Mutational analysis of a nanobody against a helix-turn-helix domain

The site on this helix-turn-helix domain-containing protein poses a problem of mixed chemistry. Its helices and a connecting loop present isoleucine, methionine and leucine among arginine, lysine, glutamate and glutamine, so a binder must cover nonpolar surface while accommodating groups that are costly to remove from water.

Target sequence: MFRNIRTKVATIPANNLRYYRIMKLMTQRELAKASGVSQVTISFTETMQSEPMGLTKQKLARALKVAPEKIFPPRGRGK

Starting nanobody: QVQLVESGGGLVQAGDSLRVSCAGSGFTFSNAYMGWFRQAPGKEREFVASIYSPSSTRYADSVRGRFTISRDNAESMMYLQMNSLKPEDTAVYYCAALEVDGLSYDDENVKLYWGQGTQVTVSS

The two are predicted to dock like this:
């Protein structure tokens, strides 16, 4: 019962990493190699189990040749 | 058995247009992310374009505005219209298909398939 009651914790925001990776027909392992980001970090990011640090976001964006804001949209309008 | 068969390659002059095609069989075509890659002599295979739906397409910067990817799910066909061709577009063009389980987020549930390639040669 308790594990189904939502506590008010900060939600990990949705991102488009899986979309842009798959649109390049890349596996997670290939993206890891190209970006220098571990495959585990890529998996946790795509499943919203963690939010990556800014440097990690930049590495992923550079490897995919996509602006980081397209992969990781800012939280909320104007914020 | 999954098969991807490219066709339509050939020798053209710089500035010409050419359309290459890919026929897919042995998988649910409409569920696949489809793409074109190319490999020039002495270079690594590089991404050219991909499509899932008319609103979900991607292009390499080097071909944006000149190449158009499309698909016909009813005929299980994918196309690449190549306009304003340049000698640096000379390569073997490969069709690729990536099936992704909608419930999966890792590599063990991804199936990536490749065609045999079709040669495109652009002379100056």
């Amino acid at each position: 019962m308790f594990r189904n009651i939502r506590t008010k914790v900060a939600t990990i925001p949705a991102n488009n990493l899986r979309y842009y990776r798959i649109m390049k027909l890349m596996t997670q392992r290939e993206l890891a190699k190209a970006s220098g980001v571990s495959q585990v970090t890529i998996s946790f990011t795509e499943t919203m189990q963690s939010e990556p640090m800014g440097l990690t976001k930049q590495k992923l964006a550079r490897a995919l040749k996509v602006a980081p804001e397209k992969i990781f949209p800012p939280r909320g309008r104007g914020k | 058995q999954v098969q991807l068969v490219e066709s339509g390659g050939g020798l053209v002059q710089a500035g010409d247009s050419l359309r290459v095609s890919c026929a897919g069989s042995g998988f649910t075509f409409s569920n696949a992310y489809m793409g074109w890659f190319r490999q020039a002599p002495g270079k690594e295979r590089e991404f050219v374009a991909s499509i899932y739906s008319p609103s979900s397409t991607r292009y390499a910067d080097s071909v944006r505005g000149r190449f158009t990817i499309s698909r016909d799910n009813a005929e299980s066909m994918m196309y690449l219209q190549m306009n304003s061709l340049k000698p640096e577009d000379t390569a073997v063009y490969y069709c690729a298909a990536l099936e992704v389980d909608g419930l999966s987020y890792d590599d063990e549930n991804v199936k990536l398939y490749w065609g045999q390639g079709t040669q495109v040669t652009v002379s100056s």

Residues are numbered sequentially along each chain, without an antibody numbering scheme. All structures and effects on binding described here are computed rather than measured. Each variant is made from, and compared with, the best design so far, called the parent.

1. The first variant is S56K+L112F. S56, in CDR2, grazes target Y19 and M23, while L112, in CDR3, rests against target L25. In this mutant, predicted binding is diminished. No reliable pose emerges, and although either larger side chain might crowd the interface, their effects cannot be separated. The starting design remains the parent.

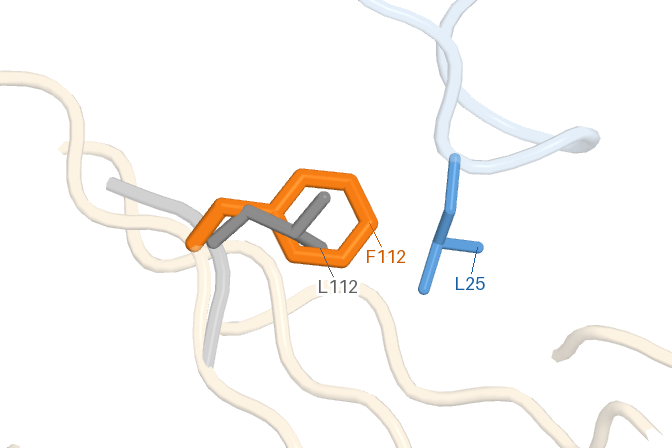
L112F is overlaid on the parent's pose near target L25, with the old side chain gray, the new one orange and the target blue. These views use one predicted model apiece and draw its polar contacts as dashes; the text goes by what most predictions agree on, which may be fewer bonds.

2. Y52I+D107I replaces a tyrosine that brushes target M23 and an aspartate that lies against target T27 and Q28, hydrogen-bonding to the backbone of Q28 and R29. Once both mutations are introduced, the nanobody is predicted to bind more weakly. Its placement is uncertain. Isoleucine cannot make the aspartate's side-chain hydrogen bonds, a plausible cost, although Y52I may contribute.

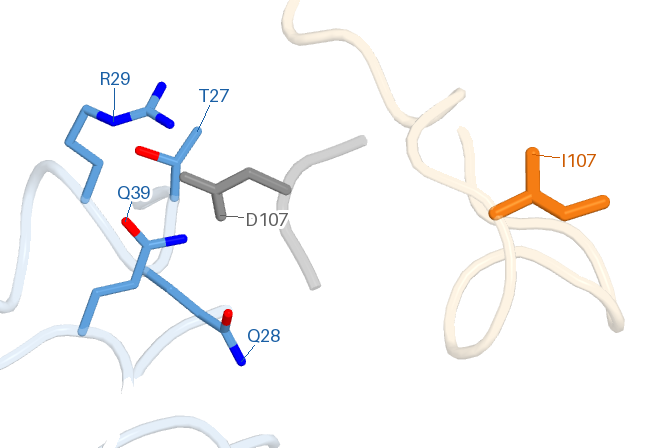
D107I is overlaid on the parent's pose beside target T27, Q28, R29 and Q39.

3. Consider Y105R, where the tyrosine contacts target R18 and T47 and bonds through its backbone to target Q28. The mutation leaves predicted binding about the same and is not kept. Arginine retains only the T47 contact, while binder D107 gains a salt bridge to target R21, which may offset the losses.

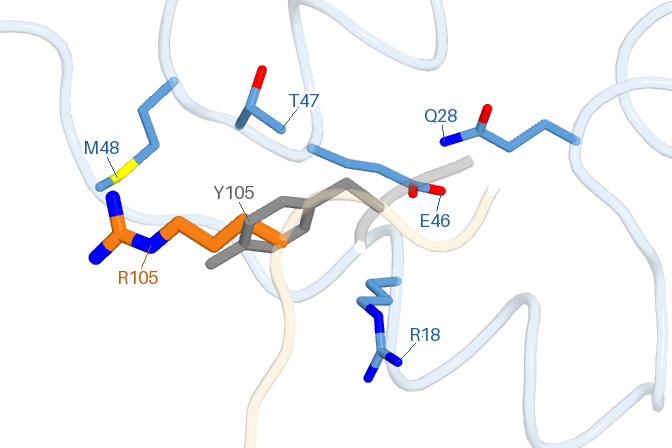
Y105R is shown with target R18, Q28 and T47.

4. Y33W enlarges a CDR1 ring that lies on target I22 and M23. In terms of predicted binding, this variant is impaired. The complex cannot be modelled with confidence, so a poor fit of the indole against these side chains is only an inference.

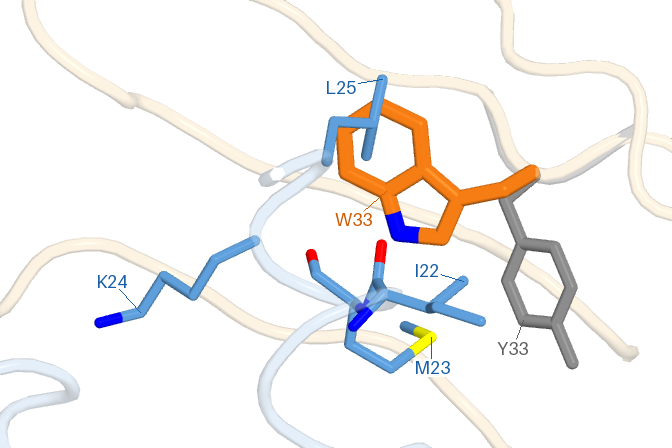
Y33W is superimposed on the parent's pose near target I22 through L25.

5. S50K alters a CDR2 serine that sits against target M23 and hydrogen-bonds to its backbone. The mutant shows diminished binding in the prediction and has no dependable pose. A long, charged lysine probably cannot fit where a small hydroxyl approaches the target's main chain.

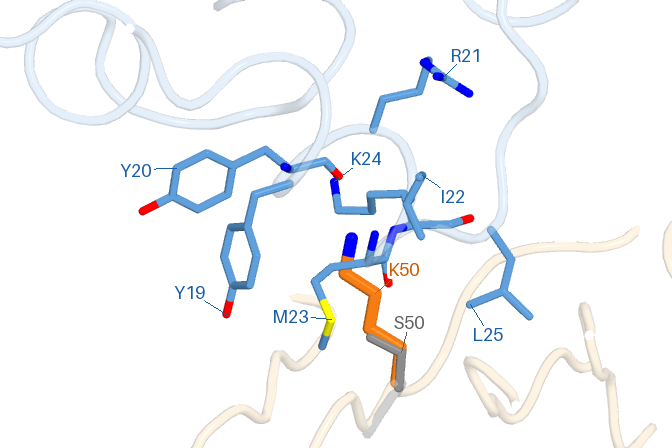
S50K is placed on the parent's pose alongside target Y19 through L25.

6. V100L lengthens a CDR3 side chain in contact with target I22. With leucine in place, the modelled binding is neither tighter nor weaker. L100 meets the same isoleucine, suggesting that the extra carbon is tolerated but adds little. The parent keeps valine.

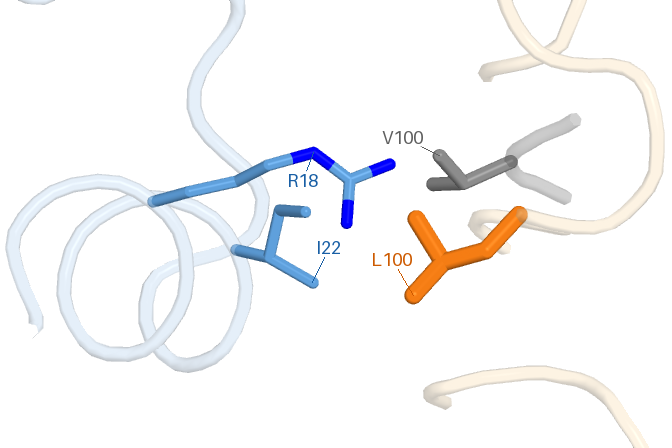
V100L is shown with target R18 and I22.

7. We turn to D106H, at a position that only skims target Q28. It makes no appreciable difference to predicted binding. Histidine lightly touches target Q28 and S43, and binder S56 gains a hydrogen bond to target Y19. Position 106 appears peripheral in this parent, and the mutation is not retained.

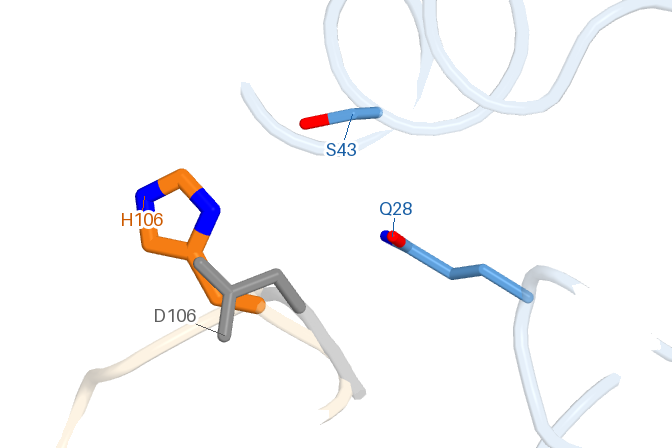
D106H appears beside target Q28 and S43.

8. Y52F+D107Y removes a hydroxyl from the residue grazing target M23 and replaces the aspartate bonded to the backbone of target Q28 and R29. As to binding, the variant is predicted to be impaired, and its pose is unresolved. Both variants lacking D107 fare worse, which suggests that its compact carboxylate matters, but both also alter Y52.

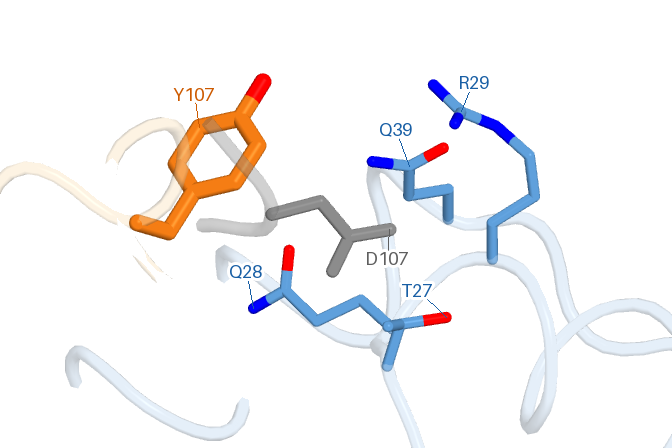
D107Y is laid onto the parent's pose with target T27, Q28, R29 and Q39.

9. Y33F removes only the hydroxyl from the ring resting on target I22 and M23. For this mutant, computed binding is diminished. No trustworthy pose is obtained, and the parent's contacts, which include no hydrogen bond from that hydroxyl, do not explain the loss.

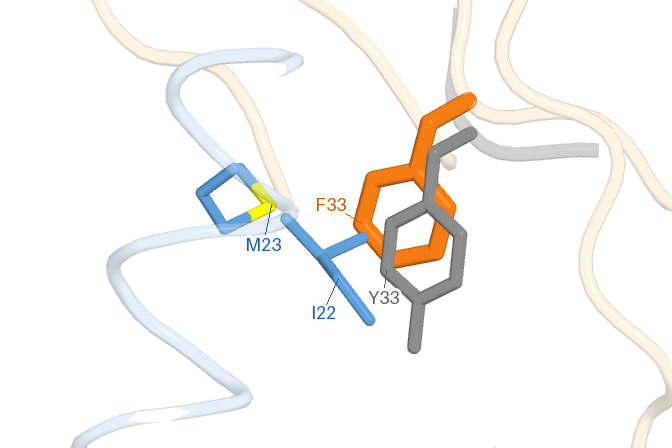
Y33F is shown with target I22 and M23.

10. Y33V exchanges the same ring, on target I22 and M23, for a short, branched side chain. Once valine is introduced, the nanobody becomes a far tighter binder in the prediction. V33 keeps both contacts and adds target L25. A compact aliphatic group may nest among these residues better than any of the rings, although size alone cannot explain why phenylalanine fares worse than tyrosine. This variant becomes the parent.

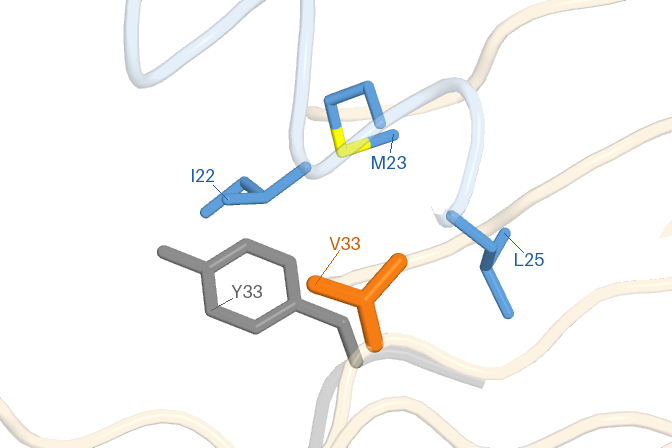
Y33V is shown with target I22, M23 and L25.

11. Consider T57L, at a CDR2 threonine in marginal contact with target M23. It leaves expected binding essentially unchanged. Leucine only brushes target Y19 and M23, probably burying too little surface to matter, and is not carried forward.

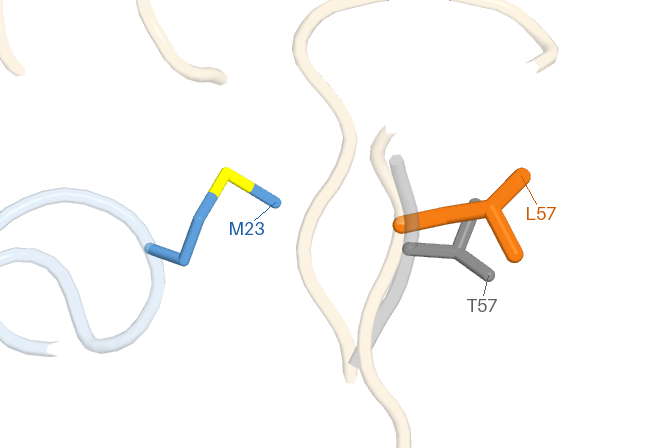
T57L appears near target M23.

12. L112K puts a charge in place of the leucine lying against target L25. In terms of predicted binding, the variant is improved. K112 hydrogen-bonds to the backbone of L25 and forms a salt bridge with target E30. Its long, flexible chain reaches polar partners that apparently outweigh the lost nonpolar contact. L112K joins Y33V in the parent.

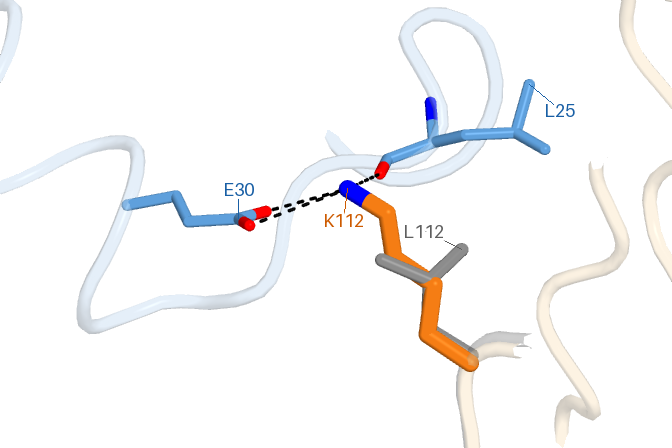
L112K is shown with target L25 and E30.

13. S50N+S56R changes both the serine bonded to the backbone of target M23 and the one skimming target Y19 and M23. The mutant's predicted binding is greatly diminished, with no reliable pose. Together with S50K, this suggests limited room at position 50, but both variants with a positive charge at 56 also fare worse, so either mutation could be responsible.

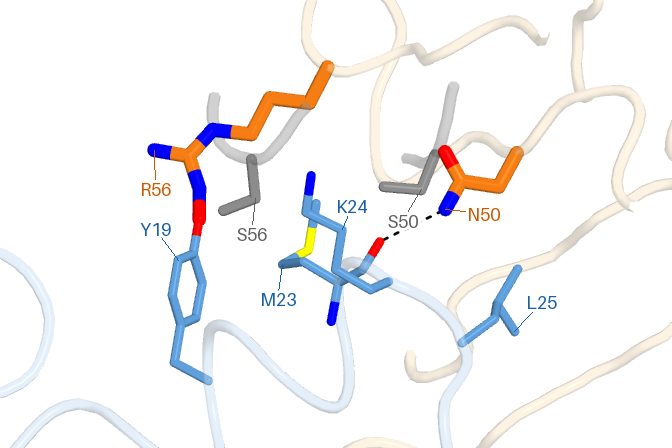
S50N+S56R is shown with target Y19, M23, K24 and L25.

14. A97L enlarges an alanine at the base of CDR3 that just reaches target L25. Once it is introduced, the nanobody is expected to bind far more weakly. The bound arrangement is uncertain, but leucine may crowd the space that receives target L25 or disturb the nanobody's own packing.

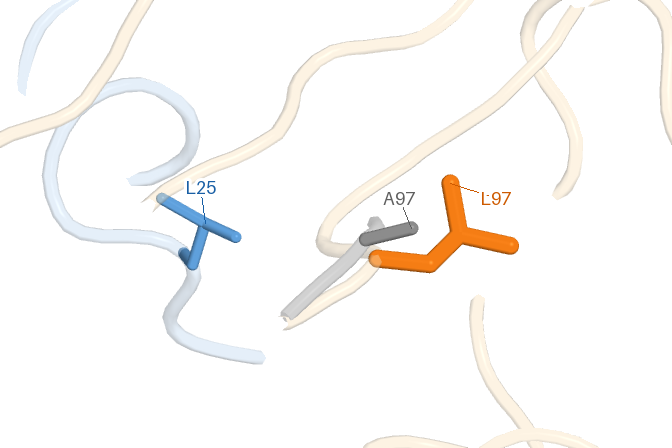
A97L is overlaid on the parent's pose near target L25.

15. We turn to S56V+R58L, where the serine grazes target Y19 and M23 and the arginine lies against target Y20 and M23. The pair helps predicted binding. V56 now packs against M23, while L58 keeps the arginine's contacts and adds target K24. Elsewhere, binder D106 gains a salt bridge to target R18 and a hydrogen bond to target Q28, and binder D107 pairs with target R29. Better nonpolar cover of M23 and less positive charge near a basic surface may both contribute, but neither mutation is tested alone. Both enter the parent.

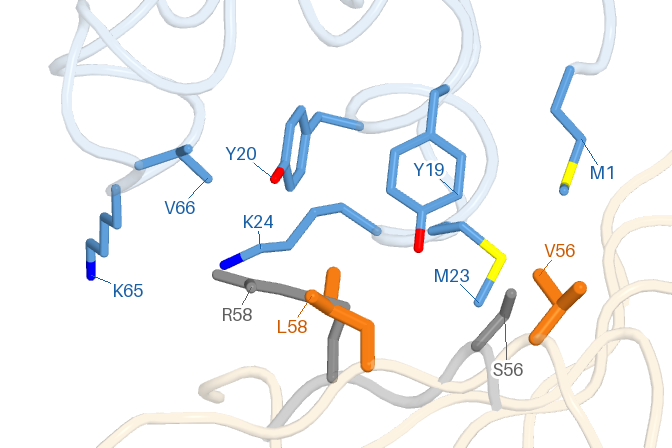
S56V+R58L is shown with target Y19, Y20, M23 and K24.

16. S104A removes a hydroxyl from a CDR3 residue with no persistent target contact in this parent. As to binding, the variant is predicted to be essentially unchanged. Alanine likewise finds no steady partner. Binder D106 loses its bonds to target R18 and Q28, suggesting that these are dispensable. The mutation is not kept.

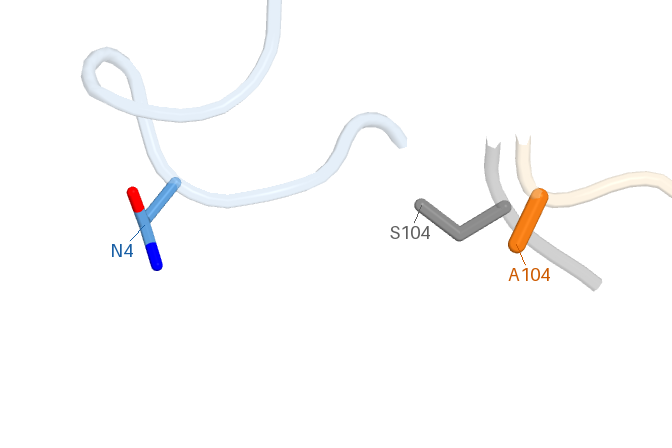
S104A is shown with target N4.

The best design is variant 15, which carries Y33V+S56V+R58L+L112K. It has a confidently modelled interface and is predicted to bind far better than the starting nanobody.

Final sequence: QVQLVESGGGLVQAGDSLRVSCAGSGFTFSNAVMGWFRQAPGKEREFVASIYSPSVTLYADSVRGRFTISRDNAESMMYLQMNSLKPEDTAVYYCAALEVDGLSYDDENVKKYWGQGTQVTVSS

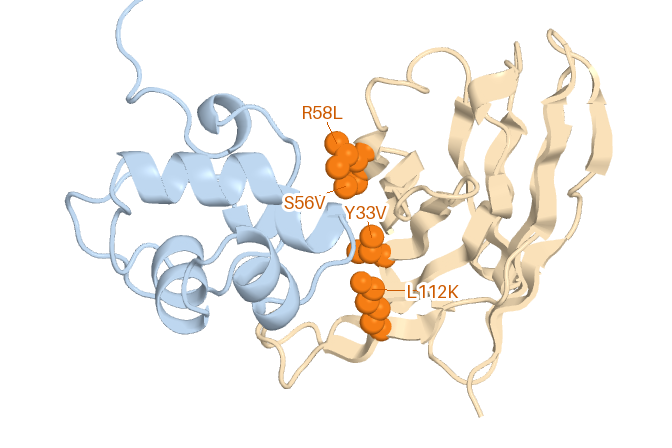
The final complex is shown with the target pale blue, the binder pale orange and the side chains that differ from the start as orange spheres.

The predictions favor a binder that fits nonpolar side chains closely around target I22, M23 and L25. Valine at binder position 33 gives the largest gain, and V56 with L58 extends the cover over target Y20, M23 and K24. Binder F37, F47, L98 and Y105 complete the packing, although the first three are never varied and the last tolerates arginine.

Around this patch, the predictions favor polar groups with specific partners: a small serine at 50 for the backbone of target M23, an aspartate at 107 for target Q28, R29 and Q39, and a lysine at 112 for target E30 and the backbone of L25. They disfavor aromatic rings at 33, lysine at 50 and leucine at 97. Asparagine at 50, a positive charge at 56 and replacement of Y52 or D107 also look unfavorable, but only on the evidence of paired mutations.